Client: My target is a DUF2513 domain-containing protein: MQTDLEYLKGMLGVFIKAGGPLISANDLKKAGYEISSDKGLFHYYQLIERGYISNHFLEIGDPKKLGLTIGLNEIREWPANVRLTSSGQEFAETLQQKDVFEKLKTISDQPLSVLKDVGVELLKSYAKKKFGLSD

My starting design is a 92-residue minibinder: SRKEAAREDAREAIELIREWLAELREPPTAEELEDMKYFVYQFAFNILQFAPPEDKDRARELMRRIARARTAEEVRELLEETDELREELERQ

This is the structural model for those sequences.
């Protein structure tokens, strides 16, 4: 399965559009991003591995504490409280800017860390141009 | 709303936790005990999020007791006490 940047934009958009600092796996599921599905799991695991998702204790890296898997069953969802880390927020914001997102799609085969770094630089460049940040 | 979302999450969490606990062999491993404590703690945290101001300390006390629990029996008792609080608050 390959990274679908449109899917990631939508999934991370749920965090961005939330009215508070935390969401749950149910919020993602209601928006169409079921993290226990094959596609959801593939993309959510990448976010976990990059440290872009944490719980309210700021713990990262453990799927059990981030809304996946309870007990001995295969992968299941449970409504853990989750948030974007600062790195996750930066990445999510690069996907929300239309011009940046379209350029990132042309290199969507790159690791998420590369996409984030490129996206942040593009976002800075477009922000400077758009807001006339000159003296 | 955030409160309504936390209320719905709490209802689902208690069902999932009970299903999981019913599947565990006794005695649980040390890792399973820590997982039990984590899940029940998060259930209490969901209650804290929707509890009215005058009841938030009740949820916080349960969270402290869950964090200090040393046995599966204690965690199972705390799950039931926490669910009793949830049911009480949902009737308000």
């Amino acid at each position: 399965m390959q990274t679908d940047l449109e899917y990631l934009k939508g999934m991370l958009g749920v965090f961005i559009k939330a009215g508070g600092p935390l969401i749950s796996a149910n919020d993602l599921k209601k928006a169409g991003y079921e993290i226990s599905s094959d596609k959801g799991l593939f993309h959510y695991y990448q976010l976990i591995e990059r440290g872009y998702i944490s719980n309210h204790f700021l713990e990262i890296g453990d799927p059990k504490k981030l809304g996946l898997t309870i007990g001995l069953n295969e992968i299941r969802e449970w409504p853990a409280n989750v948030r974007l880390t600062s790195s996750g927020q930066e990445f999510a914001e690069t996907l929300q800017q239309k011009d940046v997102f379209e350029k990132l799609k042309t290199i969507s085969d790159q690791p998420l860390s590369v996409l984030k770094d490129v996206g942040v630089e593009l976002l800075k460049s477009y922000a400077k141009k758009k807001f006339g940040l000159s003296d | 709303s955030r409160k309504e979302a936390a209320r719905e999450d709490a209802r689902e969490a208690i069902e999932l936790i009970r299903e999981w606990l019913a599947e565990l062999r006794e005695p649980p491993t040390a890792e399973e005990l820590e997982d039990m404590k984590y899940f029940v703690y998060q259930f209490a945290f969901n209650i804290l999020q929707f509890a009215p101001p005058e009841d938030k300390d009740r949820a916080r006390e349960l969270m402290r007791r869950i964090a200090r629990a040393r046995t599966a029996e204690e965690v199972r008792e705390l799950l039931e006490e926490t669910d009793e609080l949830r049911e009480e608050l949902e009737r308000q």

Where do they meet?

Consultant: Binder helix 1 runs past the target's S24, N26, K30 and R76 and along the loop carrying W78 and P79. Helix 2 also meets W78, and reaches the target's loop residues L22, H56, F57 and N81 and its helical K64 and K65. The site thus mixes hydrophobic surfaces, hydrogen-bonding groups and positive charges. All structures and outcomes here are computed predictions, not measurements.

Client: What happens with A13->S and E19->N in binder helix 1?

Consultant: A13 only grazes target P79, while E19 forms a salt bridge with target R76. Predicted affinity is essentially unchanged, so the starting design remains the current lead. S13 rests against P79, and N19 finds no lasting partner. Either the salt bridge matters little or the closer packing offsets its loss.

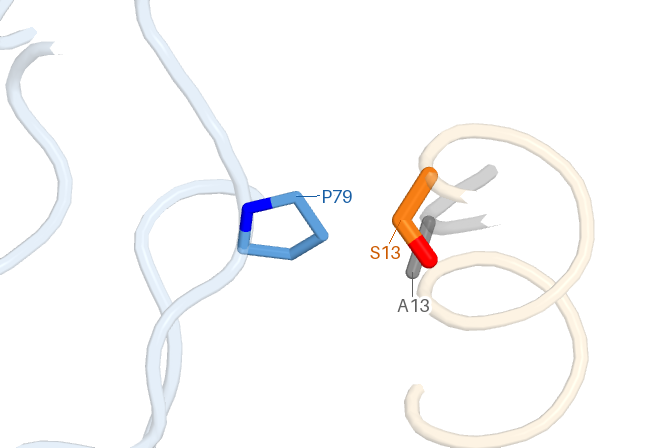
Binder A13->S beside target P79, with the old side chain in gray, the new in orange and the target in blue. In every panel, a dashed line is a polar contact in that particular model; the text follows the consensus of the predictions, so the two can differ.

Client: And F39->T, in helix 2?

Consultant: F39 lies against the target's I70 and W78. This mutant performs about like the current lead in silico and is set aside. T39 still reaches W78 but loses I70, while binder Q42 gains a hydrogen bond to target N81. A large ring seems dispensable here.

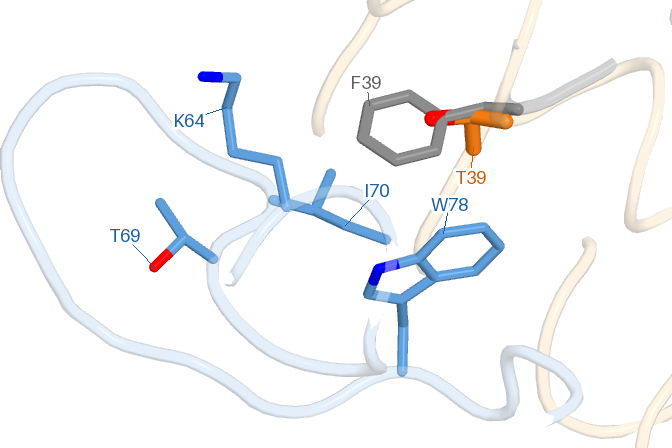
Binder F39->T among target K64, T69, I70 and W78.

Client: What about removing a charge with E12->Q?

Consultant: E12 hydrogen-bonds to target N26 and leans on target P79. Predicted affinity holds steady, and E12 stays. Glutamine makes the same contacts, which suggests that they do not depend on a negative charge.

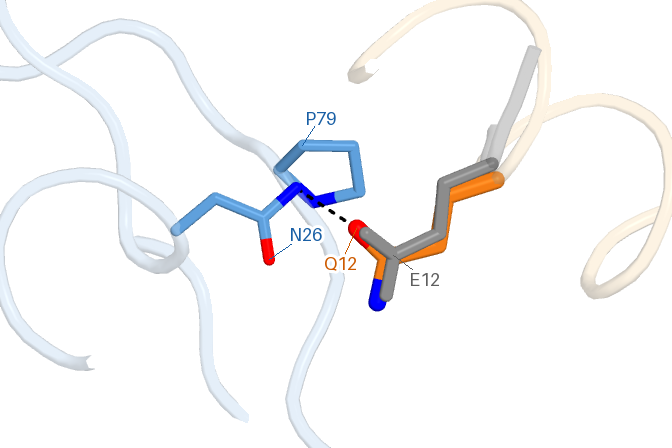
Binder E12->Q with target N26 and P79.

Client: How do R2->L and E31->D fare together?

Consultant: R2, in helix 1, hydrogen-bonds to the backbone of target L22, and E31, in helix 2, forms a salt bridge with target K64. The mutant roughly ties in silico, so neither substitution is kept. Both interactions disappear, with L2 merely brushing target G19. Binder Y38 and Q49 also lose hydrogen bonds to target N55 and N81, respectively, while binder Q42 gains contact with target A80. The lost interactions may contribute little.

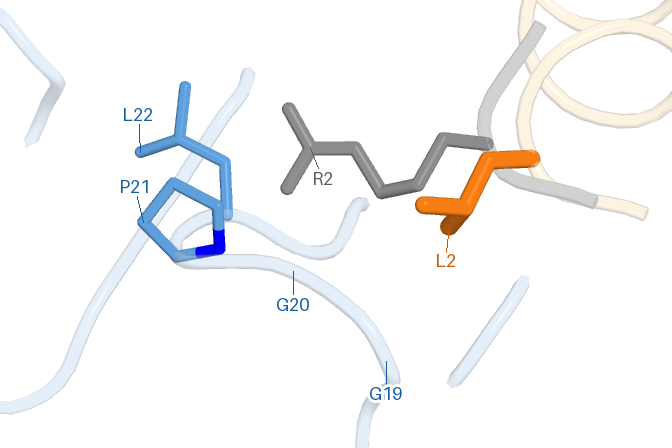
Binder R2->L near target G19, G20, P21 and L22.

Client: Suppose D9->F, Q42->S and F45->S are combined.

Consultant: D9 hydrogen-bonds to the target's S24 and N26 and touches its P79. Q42 bonds to target H56 and lies on W78, while F45 covers target L22, H56 and N81. Predicted affinity falls sharply, and the mutant is dropped. No reliable bound arrangement emerges, so its contacts are unknown. Disturbing polar and hydrophobic contacts on both helices is probably too much, but no single substitution can be blamed.

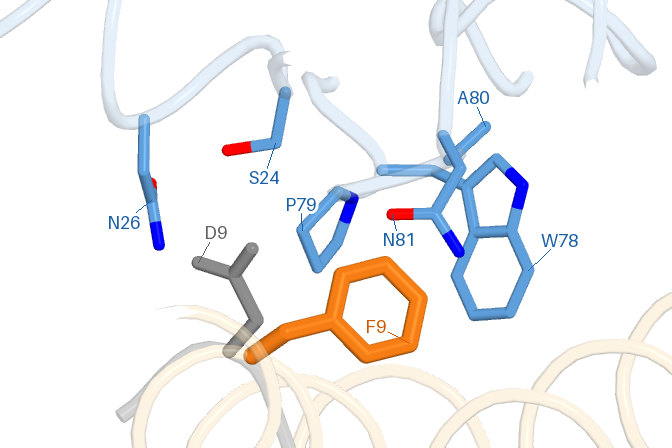
Binder D9->F with target S24, N26, W78, P79, A80 and N81.

Client: Y38->F removes just a hydroxyl. What follows?

Consultant: Y38, in helix 2, hydrogen-bonds to the target's N55 and K65 backbone, and sits against its K65 and W78. The mutant outperforms the starting design in silico and becomes the current lead. F38 keeps the packing without the hydrogen bonds. Perhaps those bonds do not repay the cost of taking the hydroxyl out of water.

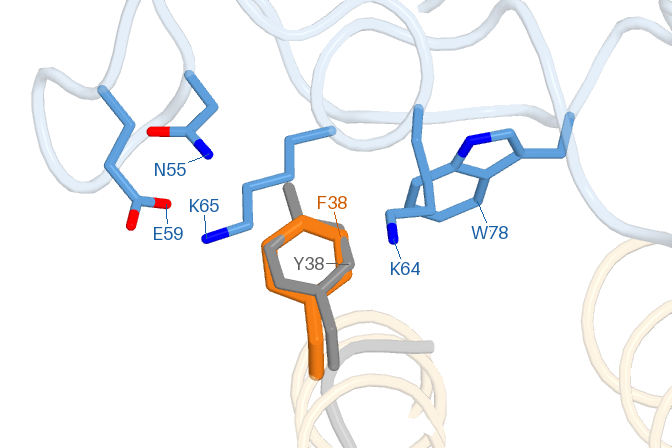
Binder Y38->F among target N55, E59, K64, K65 and W78.

Client: What does the charge reversal D35->K do?

Consultant: D35, in helix 2, nestles against target K64 in a salt bridge. There is a large fall in predicted affinity, so D35 is retained. K35 still touches K64, but now both are positive. Trading attraction for repulsion is the likely cause.

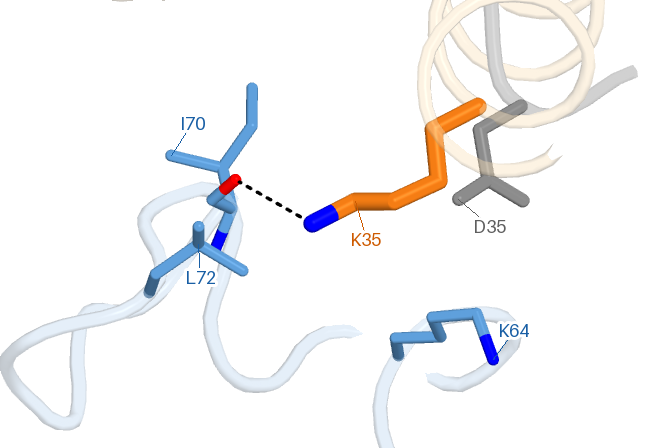
Binder D35->K near target K64, I70 and L72.

Client: And F45->N by itself?

Consultant: The F45 ring spans the target's L22, H56 and N81. This mutant underperforms the current lead in silico and is not kept. N45 hardly reaches N81 and loses the other partners, although binder A13 settles onto target P79. A small polar amide probably cannot replace the ring's broad surface.

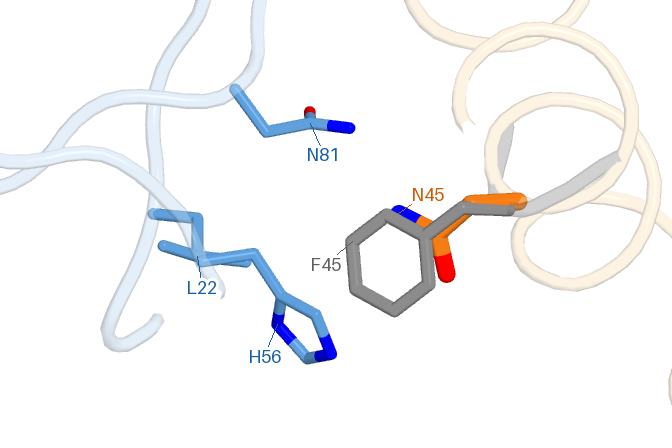
Binder F45->N facing target L22, H56 and N81.

Client: What comes of L16->Q with Q42->E?

Consultant: In the current lead, L16 in helix 1 contacts target I70 and W78, and Q42 in helix 2 simply rests on W78. Predicted affinity rises, and both substitutions are carried forward. Q16 preserves the packing and adds a hydrogen bond to the backbone of target E77. E42 lies against the target's W78 and A80 and hydrogen-bonds to its H56 and N81, including the N81 backbone. A carboxylate plausibly suits this cluster of donors, though either substitution could supply the gain.

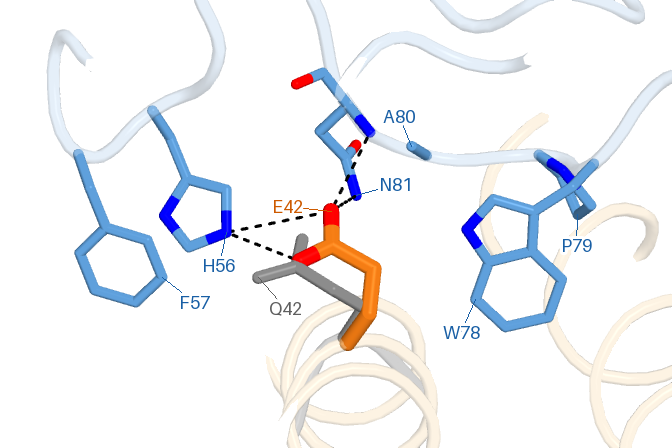
Binder Q42->E among target H56, F57, W78, P79, A80 and N81.

Client: How about F45->W and Q49->N?

Consultant: F45 sits on the target's L22, H56 and N81, and Q49, a helical turn along, hydrogen-bonds to that same N81. In silico, the pair underperforms by a wide margin and is discarded. W45 touches the same residues, but N49 has no stable contact, and binder E42 slips off target A80. The bigger ring may crowd the site, the shorter amide may fall short, or both.

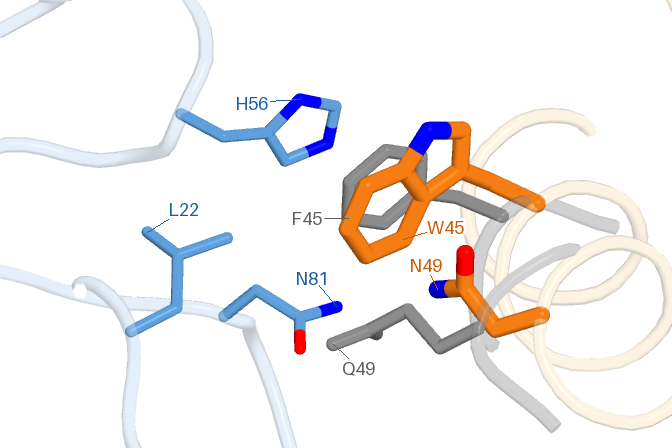
Binder F45->W and Q49->N with target L22, H56 and N81.

Client: What if the only substitution is F45->Y?

Consultant: That adds a hydroxyl to the ring covering target L22, H56 and N81. Predicted affinity falls, so F45 stays. Y45 keeps those partners, but binder E42 loses target A80 and binder Q49 loses its bond to N81. The hydroxyl may unsettle the neighboring contacts.

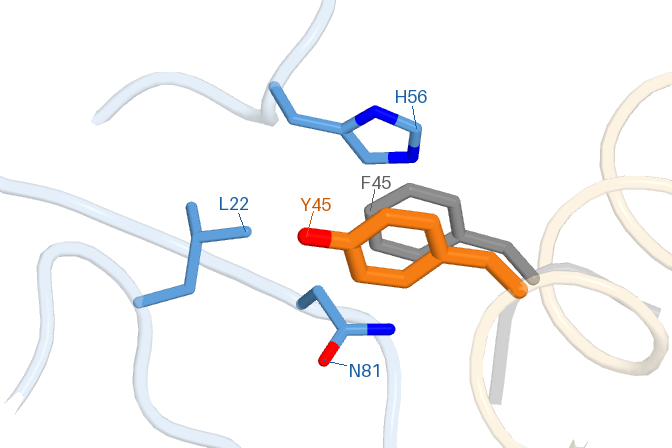
Binder F45->Y against target L22, H56 and N81.

Client: Where does E42->N leave things?

Consultant: E42 bonds to the target's H56 and N81 and contacts its W78 and A80. The mutant heavily underperforms in silico, leaving the current lead in place. N42 retains W78 and a bond to N81, but loses H56, A80 and the N81 backbone. This lone substitution suggests that glutamate's reach, its charge or both matter greatly.

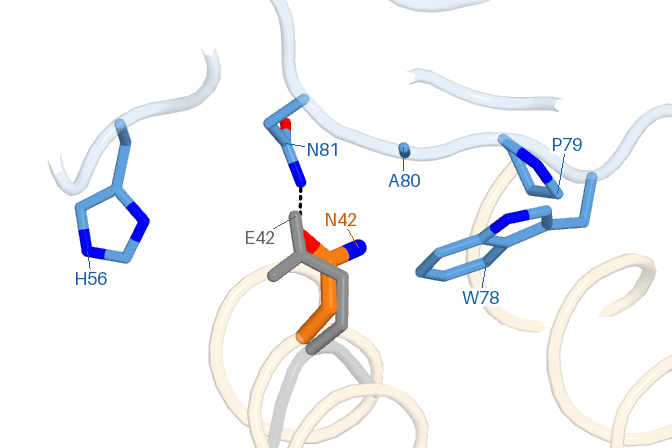
Binder E42->N with target H56, W78, P79, A80 and N81.

Client: And I17->M, back in helix 1?

Consultant: I17 makes only glancing contact with target I70. Predicted affinity falls, and isoleucine is kept. M17 has no consistent target partner, and the salt bridge from binder D35 to target K64 disappears. The effect may be indirect, through helix packing, since the local contacts do not explain it.

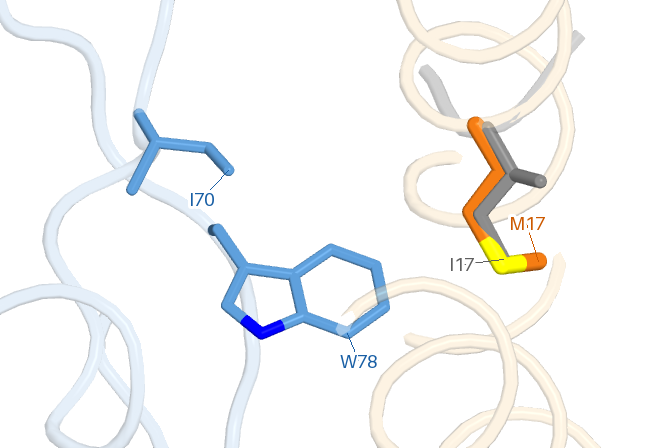
Binder I17->M near target I70 and W78.

Client: What is the result of E12->S, Q16->F and Q49->R?

Consultant: E12 contacts target N26 and P79, Q16 meets target I70, W78 and the E77 backbone, and Q49 bonds to target N81. This combination outperforms the current lead in silico and replaces it. S12 and R49 preserve their predecessors' contacts. F16 gives up I70 and the backbone bond and lies against target T69 and W78, while binder E23 comes near the like-charged target E74. Aromatic packing at position 16 could explain the gain, but the substitutions cannot be separated.

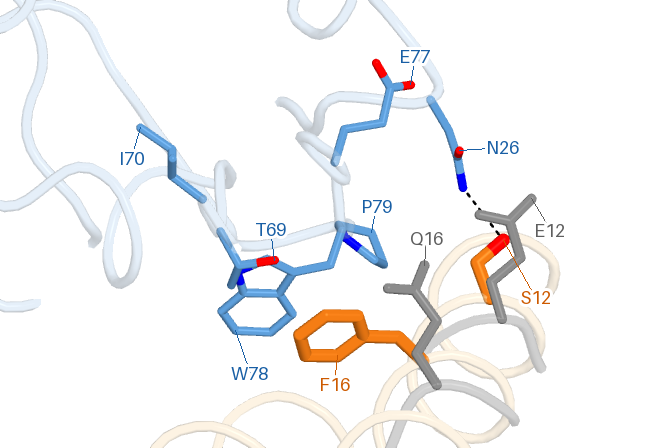
Binder Q16->F and E12->S with target N26, T69, I70, E77, W78 and P79.

Client: Consider E8->M, D9->E and R49->W.

Consultant: E8 forms a salt bridge with target K30. D9 bonds to the target's S24 and N26 and touches its P79, close to the like-charged D27, while R49 bonds to target N81. Predicted affinity falls steeply, and none is adopted. M8 loses the salt bridge, and W49 trades its hydrogen bond for contact with target P21. E9 keeps its bonds and stays near D27, but both it and binder S12 lose P79. Lost polar contacts and looser packing of helix 1 may each contribute.

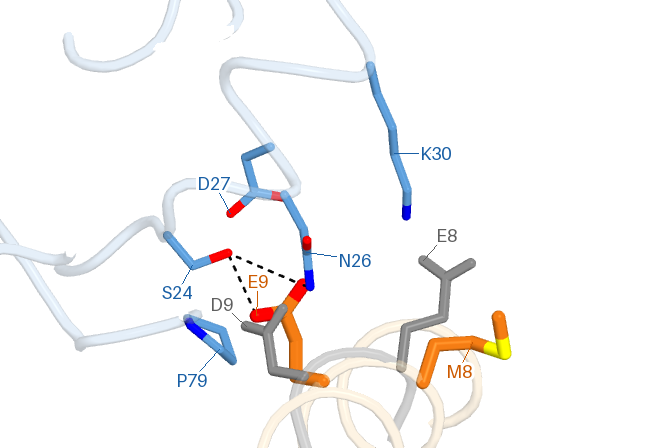
Binder D9->E and E8->M with target S24, N26, D27, K30 and P79.

Client: What does removing a side chain with E23->G do?

Consultant: E23, in helix 1, forms a salt bridge with target R76 but also sits near the negative target E74. Predicted affinity barely moves, so E23 remains. G23 makes no lasting contact, and losing an attraction along with a repulsion may roughly cancel out.

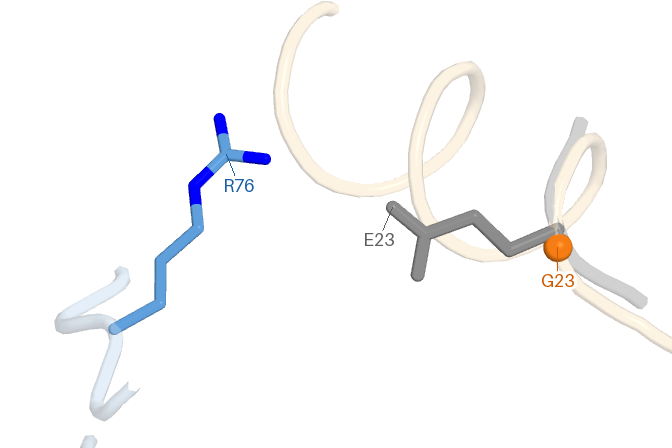
Binder E23->G beside target R76.

Client: How does a mutant with A13->G, Y41->G and E42->H compare?

Consultant: A13 rests on target P79 and Y41 on target F57, while E42 engages target H56, N81 and W78. It underperforms severely in silico and is rejected. The complex is too uncertain for new contacts to be described. Glycines remove packing and tend to destabilize helices, and histidine is a poor mimic of a carboxylate, so any of these could be responsible.

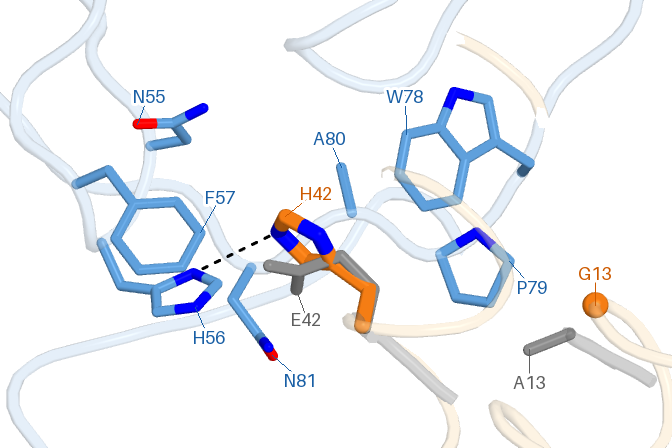
Binder E42->H and A13->G with target N55, H56, F57, W78, P79, A80 and N81.

Client: What about F38->R?

Consultant: F38 now lies against the target's F57, K65 and W78. The mutant is about level in silico, and the current lead keeps F38. R38 loses F57 but still contacts W78 and K65, despite sharing the lysine's charge. Binder E42 regains target A80, and binder E23 is no longer close to target E74. Arginine's long side chain may stand in for the ring, with those shifts offsetting any repulsion.

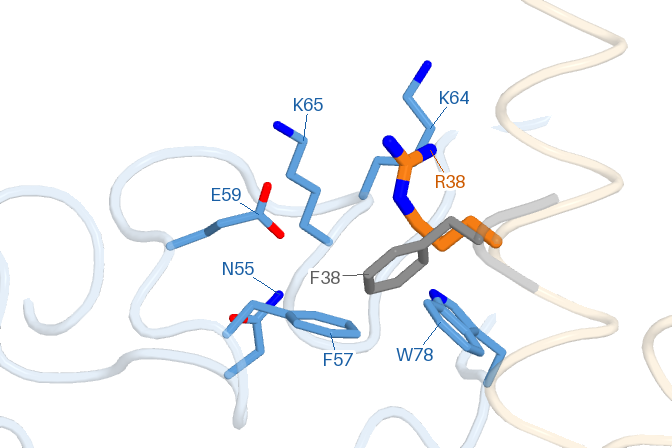
Binder F38->R among target N55, F57, E59, K64, K65 and W78.

Client: And F38->Y with E42->S and N46->F?

Consultant: F38 touches target F57, K65 and W78, E42 bonds to target H56 and N81, and N46 also bonds to N81. Predicted affinity falls a long way, so the current lead stands. Y38 keeps the packing and recovers its bonds to target N55 and the K65 backbone. S42 only touches W78, and F46 lies on target P79 and N81 without a hydrogen bond. Dismantling the network around N81 is a plausible cause, though no substitution is isolated.

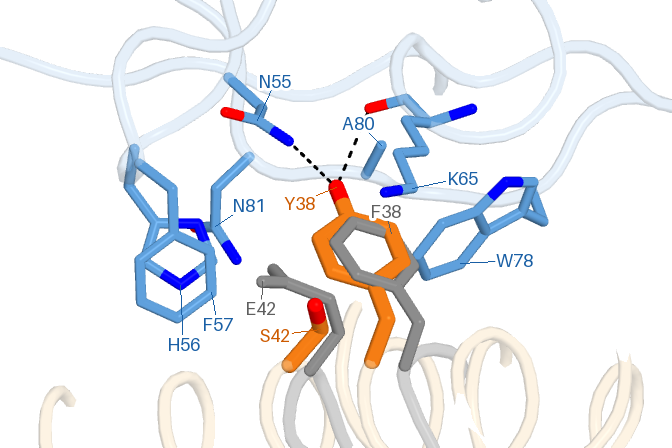
Binder F38->Y and E42->S with target N55, H56, F57, K65, W78, A80 and N81.

Client: Which design comes out best overall?

Consultant: The one carrying E12->S, L16->F, Y38->F, Q42->E and Q49->R relative to the start: SRKEAAREDARSAIEFIREWLAELREPPTAEELEDMKFFVYEFAFNILRFAPPEDKDRARELMRRIARARTAEEVRELLEETDELREELERQ

It far outperforms the starting design in silico, and its interface is predicted with confidence.

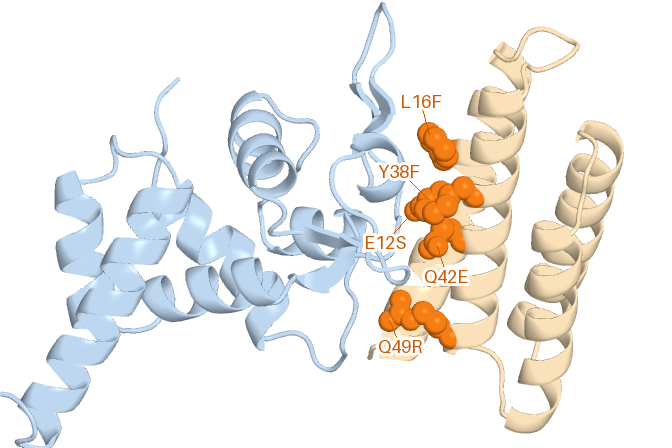
The final complex, with the target in pale blue, the binder in pale orange and side chains that differ from the start as orange spheres.

Client: So what does this target want from a binder?

Consultant: In helix 2, the predictions favor glutamate at position 42 to bond with target H56 and N81, phenylalanine at 45 to cover target L22, H56 and N81, and an acidic residue at 35 opposite target K64. Single substitutions support each of these. At binder position 38, packing against target K65 and W78 seems to be what counts: phenylalanine is preferred to tyrosine, and arginine is tolerated.

With less certainty, because the evidence comes from combined substitutions, they favor binder N46 and R49 as hydrogen-bond partners for target N81. The same holds in helix 1 for F16 against target W78, and for the short, polar D9 and S12 beside target N26 and P79.

Binder positions 2, 19, 23, 31 and 39 appear more forgiving. The predictions argue against a positive charge at 35, a shorter neutral residue at 42, methionine at 17, and either shrinking the ring at 45 to an amide or adding to it.